Biochemist: The target is peptide deformylase from Elusimicrobium minutum, and the binder is a nanobody.

Target sequence: MAVRRIVKYGEDILRQKLKPVDFKTLEPQLDAILQDMHDTCMSFQGAGLSANQIGLTHRIAMIFIPEKTPKGEAQKFKRYVVINPVIVSKKGCVTDEEGCLSLPGLWVEIERAESIVVHCLNEKGLPVEIHAKGFLAKALQHEIDHLDGKIFIDHADPKLKPEIKKELKKLSKNWS

Starting nanobody: EVQLVESGGGLVQAGGSLRLSCVASGISSLSIVVAWYRQPPGNERDWVATIIDDVTWYADSVKGRFTVSRDNAKNTLYLQMNSLEPEDTATYYCWDYGNDIWGQGTLVTVSS

A model of the two together, with the target as the first chain:
Amino acid sequence: MAVRRIVKYGEDILRQKLKPVDFKTLEPQLDAILQDMHDTCMSFQGAGLSANQIGLTHRIAMIFIPEKTPKGEAQKFKRYVVINPVIVSKKGCVTDEEGCLSLPGLWVEIERAESIVVHCLNEKGLPVEIHAKGFLAKALQHEIDHLDGKIFIDHADPKLKPEIKKELKKLSKNWS
Amino acid sequence: EVQLVESGGGLVQAGGSLRLSCVASGISSLSIVVAWYRQPPGNERDWVATIIDDVTWYADSVKGRFTVSRDNAKNTLYLQMNSLEPEDTATYYCWDYGNDIWGQGTLVTVSS
Repeated sequence: MAVRRIVKYGEDILRQKLKPVDFKTLEPQLDAILQDMHDTCMSFQGAGLSANQIGLTHRIAMIFIPEKTPKGEAQKFKRYVVINPVIVSKKGCVTDEEGCLSLPGLWVEIERAESIVVHCLNEKGLPVEIHAKGFLAKALQHEIDHLDGKIFIDHADPKLKPEIKKELKKLSKNWS
Repeated sequence: EVQLVESGGGLVQAGGSLRLSCVASGISSLSIVVAWYRQPPGNERDWVATIIDDVTWYADSVKGRFTVSRDNAKNTLYLQMNSLEPEDTATYYCWDYGNDIWGQGTLVTVSS
């Protein structure tokens, strides 16, 4: 189990729509895949990670939501693993800043649905219906976009796109 | 080339039943994730039902009345619609999520 390199903006796999996984075929490898995603996301202090951000082509994403933690204890997270996710309902509209491990240093205001319903399988291959609001809804929309070959700046205000391109050119000089 | 073709729509009286079919061609099987959507006249497309492998979900508005199923040997997705209401009037679309393909739709009209 290892920390993997995070794929960066401009690499082809970030634009690939990933195919749904056959859970039975995947299951023998699943623990190793999830451990690598977990270790990588935590090592870079990310709130979420999609499999294609570490060069894998499975429709799997992982999200970490901070829990209330008593003073003096290490921060705890609720982990969500979503396999073959699909958003079936979106309601409302909210704008907030987003960043991405694949575009280090870039923060852009992005409009998302305020609440969503997601259907998926969990890490045990069992069906899950997730009713998400707030940060979980934002994170799910962000990570599911990755699985569809989309990145958060695709949603940016078109008037901002020249400035975003300029900033990305500057930032990418320092990416390793 | 992969295509989805819906059929089985038509005019039906309230309380009646219809069975929609969605046949895929150009592939050996439908994707693991497939769904039905509907678009009422003058409205946005709404989710109706999802099937992931053999597990199903339904919108609250159709739960207990509609049943989604698949026959992998025939490459066909089905939607059995019972106890139809005028509010079920819509064009019904199937969606193969893995191949990102929509059908052309089949119109269902429920008269009172």

Where is the site?

Structural biologist: It covers target strand residues including Val86, Val88, His119 to Leu121 and Pro127 to Glu129, plus the loop residues Arg59, Asn84 and Pro85. Numbering is sequential along each chain, not by an antibody scheme. All structures and outcomes here are predictions, untested by experiment. The starting nanobody has no reliably predicted binding position.

Biochemist: What does the swap Trp57→Tyr do in the nanobody's CDR2?

Structural biologist: It ranks lower than the start, which remains the running best. Neither design docks convincingly, so there are no dependable contacts to explain the difference.

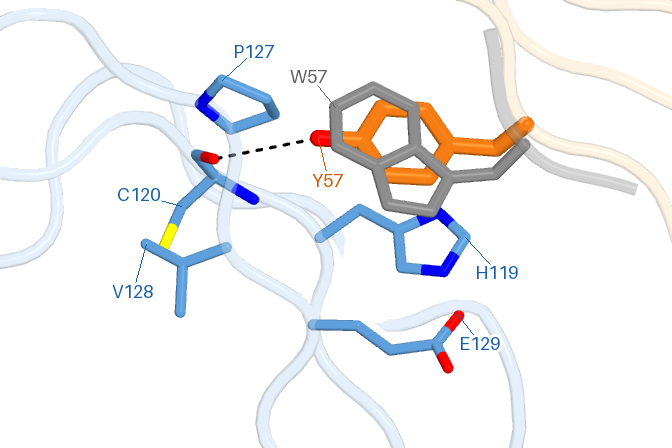
Trp57→Tyr near target His119 and Pro127 to Glu129, with the old side chain gray, the new one orange and target residues blue. These views use one predicted model apiece and draw its polar contacts as dashes; only those that persist from model to model count as bonds in the text.

Biochemist: And Ile52→Tyr, in the same loop?

Structural biologist: The calculation favors it, and it becomes the running best. The nanobody now takes up a defined position. Its Tyr52 lies against target His119, Cys120, Leu121 and Pro127 and hydrogen-bonds to the backbone of Asn84. A broad ring with a polar tip plausibly anchors the loop where isoleucine cannot.

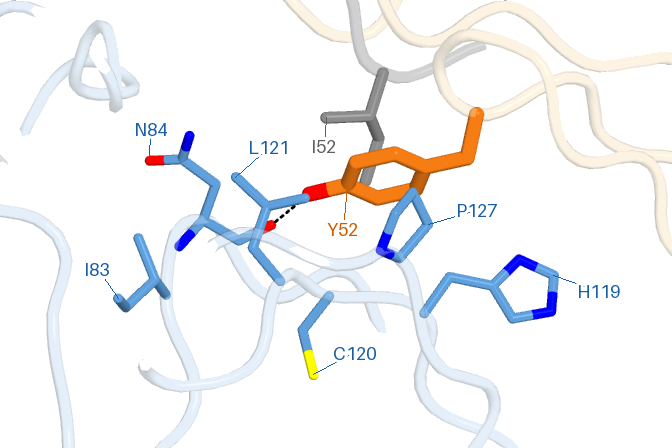
Ile52→Tyr beside target Asn84, His119, Cys120, Leu121 and Pro127.

Biochemist: What about Tyr97→Asn in CDR3?

Structural biologist: It ranks far lower. The binder's Tyr97 rests on target Pro20, Asn84 and Val86, hydrogen-bonding to Arg59 and the backbones of Asn84 and Pro85. With asparagine, the docking becomes uncertain. An amide can form hydrogen bonds too, but it probably lacks the ring's reach and surface.

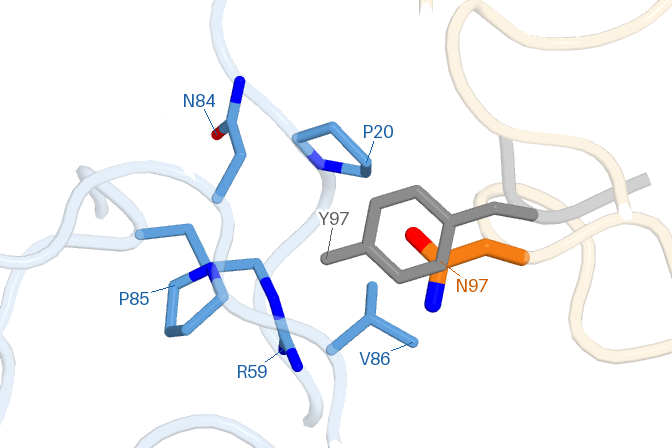
Tyr97→Asn with target Pro20, Arg59, Asn84, Pro85 and Val86.

Biochemist: How does Trp57→Phe/Asn99→Phe fare?

Structural biologist: The modelled interface improves greatly, and both swaps join Tyr52 in the running best. Phe57 touches the same target residues as the tryptophan: His119, Pro127, Val128 and Glu129. Position 99, in CDR3, has no consistent target contact before or after. The smaller ring may fit more neatly, but the contacts don't explain the gain, and neither swap can be credited alone.

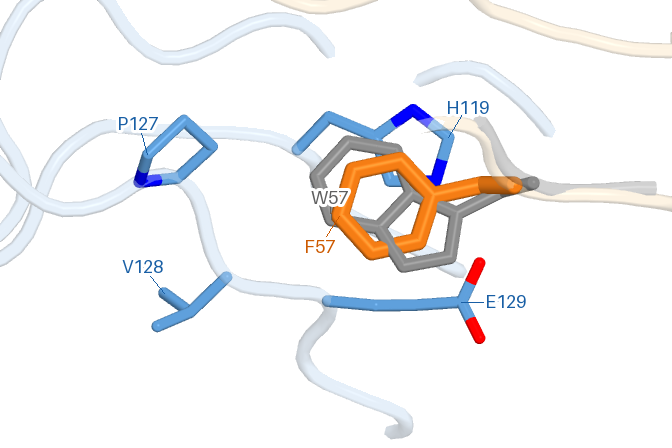
Trp57→Phe with target His119, Pro127, Val128 and Glu129.

Biochemist: What happens with Tyr97→Leu?

Structural biologist: It is predicted to weaken binding sharply. In the running best, Tyr97 contacts target Pro20 and Val86 and hydrogen-bonds to Arg59 and the Pro85 backbone. The leucine variant has no dependable placement, which suggests that hydrophobicity alone is not enough here.

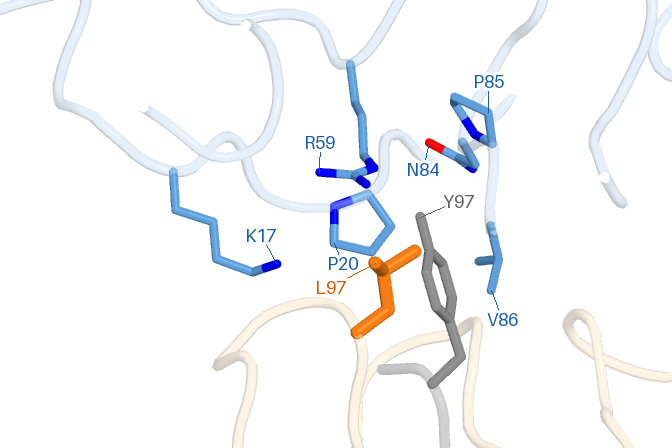
Tyr97→Leu with target Lys17, Pro20, Arg59, Pro85 and Val86.

Biochemist: Phe57→Tyr adds a hydroxyl. What follows?

Structural biologist: The design ranks far below the running best, though it still docks. Tyr57 keeps target His119 and Glu129 and hydrogen-bonds to the Val128 backbone, but no longer packs against Pro127 or Val128. The binder's Tyr52 also gains a hydrogen bond to the target's Ile83 backbone. The new bonds apparently don't repay the lost nonpolar contact.

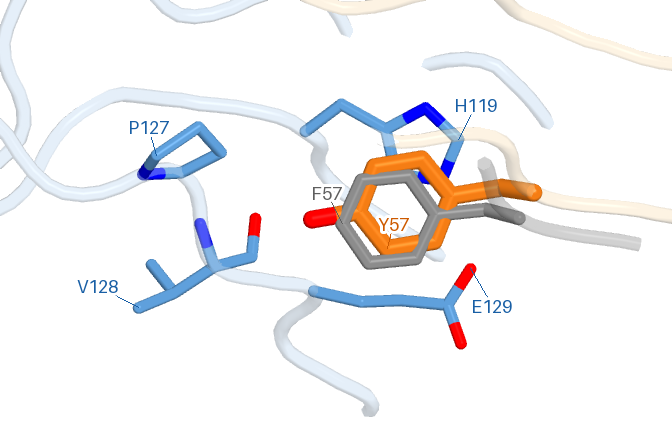
Phe57→Tyr with target His119, Pro127, Val128 and Glu129.

Biochemist: And the reversion Tyr52→Ile?

Structural biologist: The calculation strongly disfavors it. Without the ring on target His119, Cys120, Leu121 and Pro127 and the bond to the Asn84 backbone, the nanobody loses its defined position. Phe57 and Phe99 do not compensate.

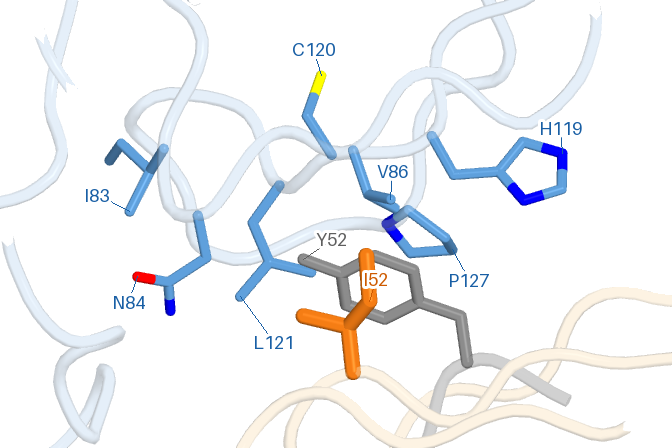
Tyr52→Ile among target Ile83, Asn84, His119, Leu121 and Pro127.

Biochemist: What about Thr50→Tyr, also in CDR2?

Structural biologist: The modelled interface deteriorates badly. The binder's Thr50 both touches and hydrogen-bonds to target His119, whereas the tyrosine variant finds no convincing fit. Binder residues 52 and 57 already flank that histidine, so another ring may crowd it and put the hydroxyl out of reach.

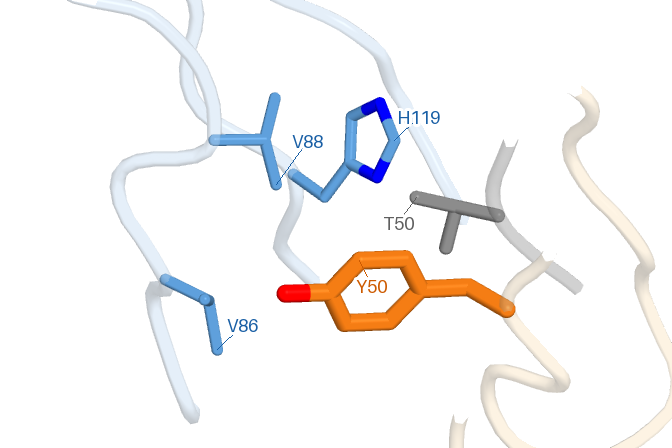
Thr50→Tyr with target Val86, Val88 and His119.

Biochemist: How about Tyr52→Phe/Phe57→Met?

Structural biologist: That pair ranks far lower, with no reliable docking. Phe52 lacks the hydroxyl that can bond to the target's Asn84 backbone, and Met57 replaces the ring on His119 and Pro127 to Glu129 with a flexible chain. Either could be responsible.

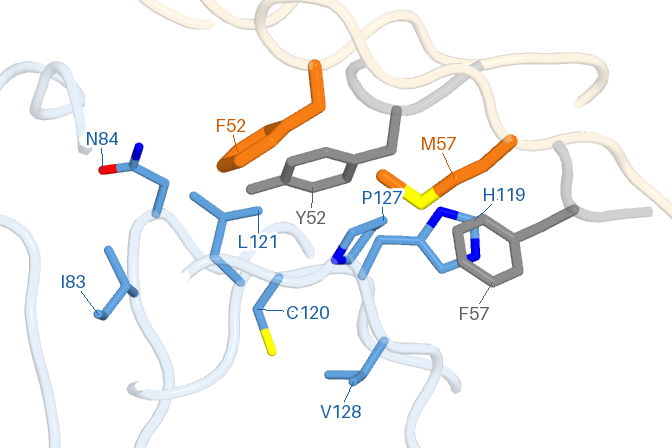
Tyr52→Phe/Phe57→Met with target Asn84, His119, Leu121, Pro127 and Val128.

Biochemist: What does Phe57→Leu do?

Structural biologist: The modelled interaction gets much weaker, and the nanobody's position becomes uncertain. Leucine is nonpolar, but it is smaller and branched. It probably cannot cover target His119 and Pro127 to Glu129 as a flat ring does.

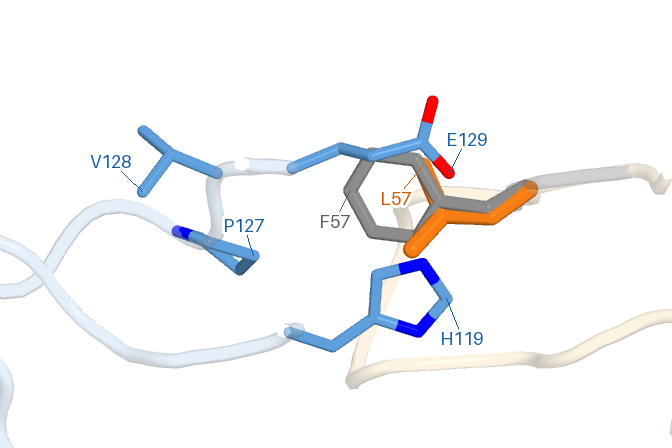
Phe57→Leu laid onto the earlier design's pose, with target His119 and Pro127 to Glu129.

Biochemist: And Trp95→Glu/Tyr97→Asp in CDR3?

Structural biologist: They are heavily disfavored, and no clear complex emerges. Both original rings lean on target Val86, and carboxylates are poor partners for a nonpolar side chain. Aspartate might in principle pair with target Arg59, as Tyr97's hydroxyl does, but nothing suggests such a rescue. The loss cannot be divided between the swaps.

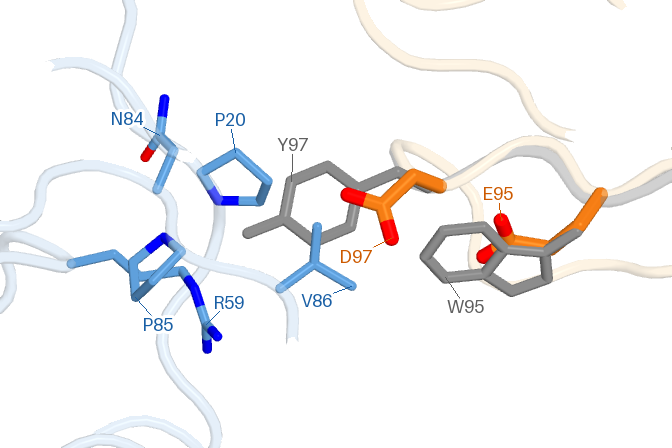
Trp95→Glu/Tyr97→Asp laid onto the earlier design's pose, with target Pro20, Arg59 and Val86.

Biochemist: What comes of Phe57→Leu/Tyr97→Phe?

Structural biologist: It ranks far lower and has no settled position. The swaps remove the ring beside target His119 and Pro127 and the hydroxyl near Arg59. Leu57 alone already causes a large drop, so this says little about Phe97.

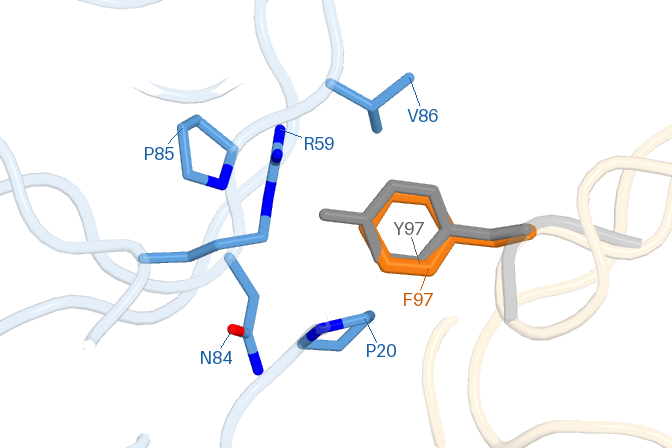
Tyr97→Phe laid onto the earlier design's pose, with target Pro20, Arg59, Pro85 and Val86.

Biochemist: What about Tyr52→Val?

Structural biologist: Predicted binding weakens greatly, and the docking is again unreliable. Like isoleucine, valine is branched and has no hydroxyl. It presumably can neither span the target patch of His119, Cys120, Leu121 and Pro127 nor replace the bond to Asn84.

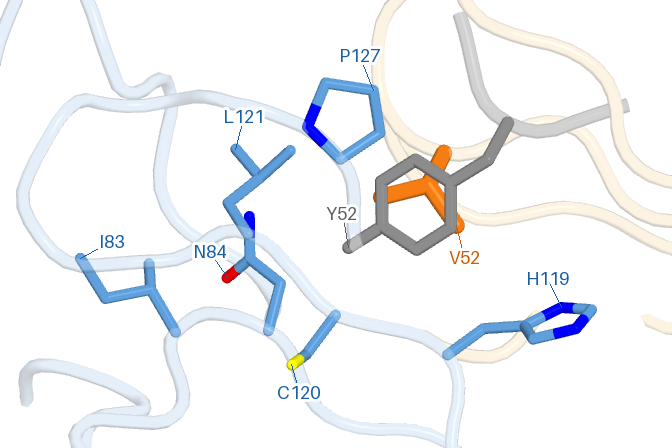
Tyr52→Val with target Asn84, His119, Cys120, Leu121 and Pro127.

Biochemist: And Tyr97→Phe by itself?

Structural biologist: It ranks about level, so the running best keeps Tyr97. Phenylalanine gives up the hydrogen bonds to target Arg59 and the Pro85 backbone, but stays on Pro20 and Val86 and now lies against Arg59. Taken with asparagine and leucine, this suggests the ring matters more than the hydroxyl.

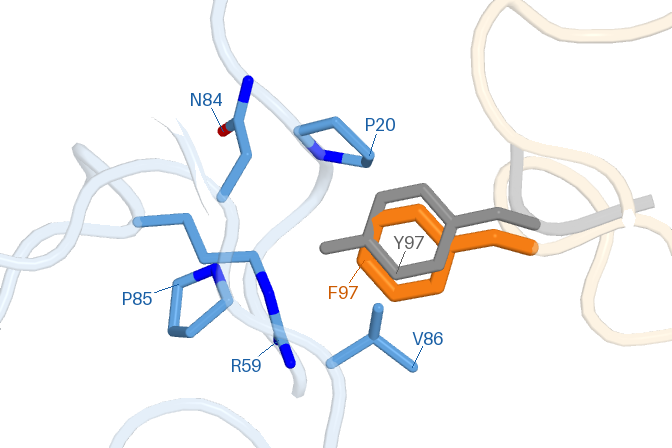
Tyr97→Phe with target Pro20, Arg59, Asn84, Pro85 and Val86.

Biochemist: How does Phe57→Asn compare?

Structural biologist: It ranks far lower, without a trustworthy placement. A short polar amide probably offers too little surface to target His119, Pro127, Val128 and Glu129, and it is costly to strip of water.

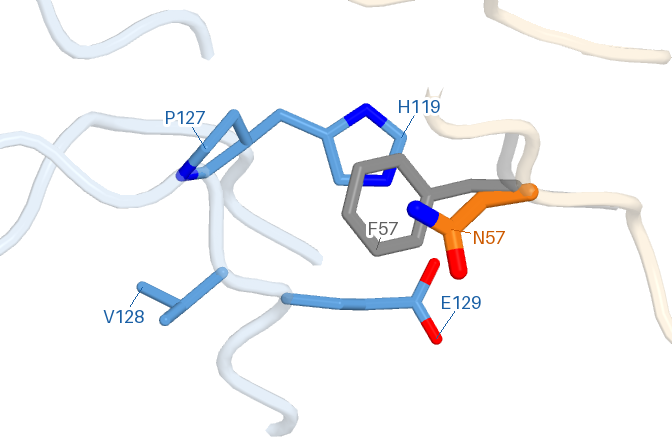
Phe57→Asn laid onto the earlier design's pose, with target His119 and Pro127 to Glu129.

Biochemist: And Phe57→Ser/Asp100→Tyr?

Structural biologist: The modelled interface deteriorates severely, leaving no defined complex. Serine removes the ring from the target's His119 and Pro127 patch, while Tyr100 removes the charge behind CDR3's salt bridge to target Lys17. Other swaps at 57 make serine a plausible cause, but the salt bridge's share is unknown.

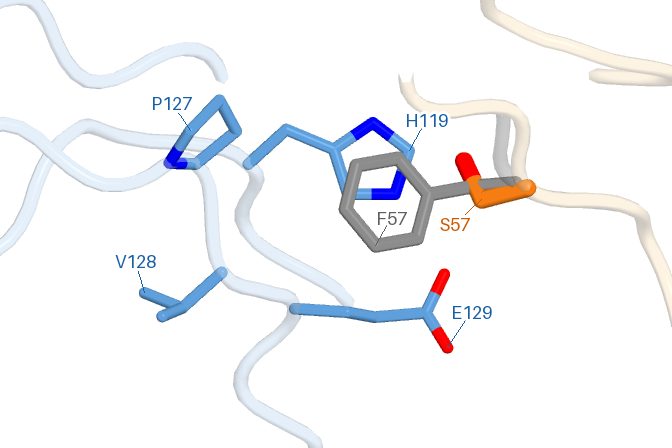
Phe57→Ser laid onto the earlier design's pose, with target His119 and Pro127 to Glu129.

Biochemist: What does Val55→Ala do in CDR2?

Structural biologist: It ranks higher and becomes the running best. Alanine still touches target Pro127, as valine does. Elsewhere, the binder's framework Asp46 gains a salt bridge to target Lys91, and Tyr97 loses its bond to the Pro85 backbone. The smaller side chain may let the nanobody settle a little differently.

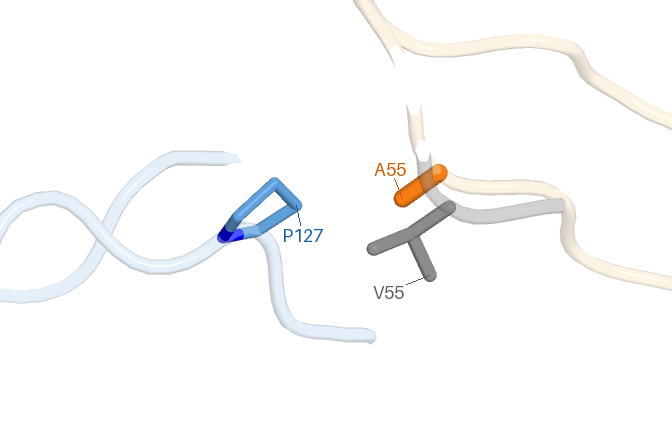
Val55→Ala beside target Pro127.

Biochemist: Which design is best overall?

Structural biologist: The one carrying Ile52→Tyr/Val55→Ala/Trp57→Phe/Asn99→Phe. It ranks far above the start, and its interface is confidently predicted.

Final nanobody: EVQLVESGGGLVQAGGSLRLSCVASGISSLSIVVAWYRQPPGNERDWVATIYDDATFYADSVKGRFTVSRDNAKNTLYLQMNSLEPEDTATYYCWDYGFDIWGQGTLVTVSS

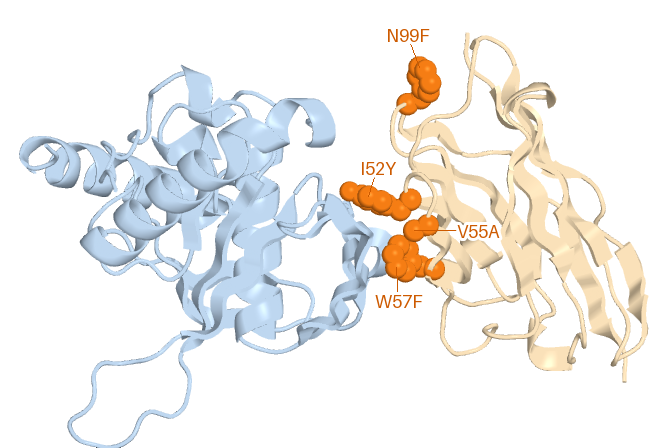
The whole final complex, with the target pale blue, the binder pale orange and the side chains that differ from the start as orange spheres.

Biochemist: So what does this target want from a binder?

Structural biologist: The predictions favor aromatic rings over two neighboring patches. Around target His119 and Pro127, they favor tyrosine at binder position 52, which also bonds to the Asn84 backbone, and phenylalanine at 57, although its gain over tryptophan comes paired with Phe99. Small residues suit the positions nearby: threonine at 50, bonding to His119, and alanine at 55, against Pro127.

At target Val86 and Arg59, binder position 97 needs a ring, with tyrosine and phenylalanine about equal. The binder's Val33 and Trp95 also cover Val86. In the framework, Tyr37 bonds to the target's Val88 backbone, Trp47 rests on Val88 and His119, and Asp46 pairs with Lys91, though none of these supporting residues is swapped alone.

The calculation disfavors aliphatic or small polar replacements for the rings at 52, 57 and 97, acids at 95 and 97 together, and tyrosine at 50. It also disfavors tyrosine at 57, where added hydrogen bonds come at the cost of packing.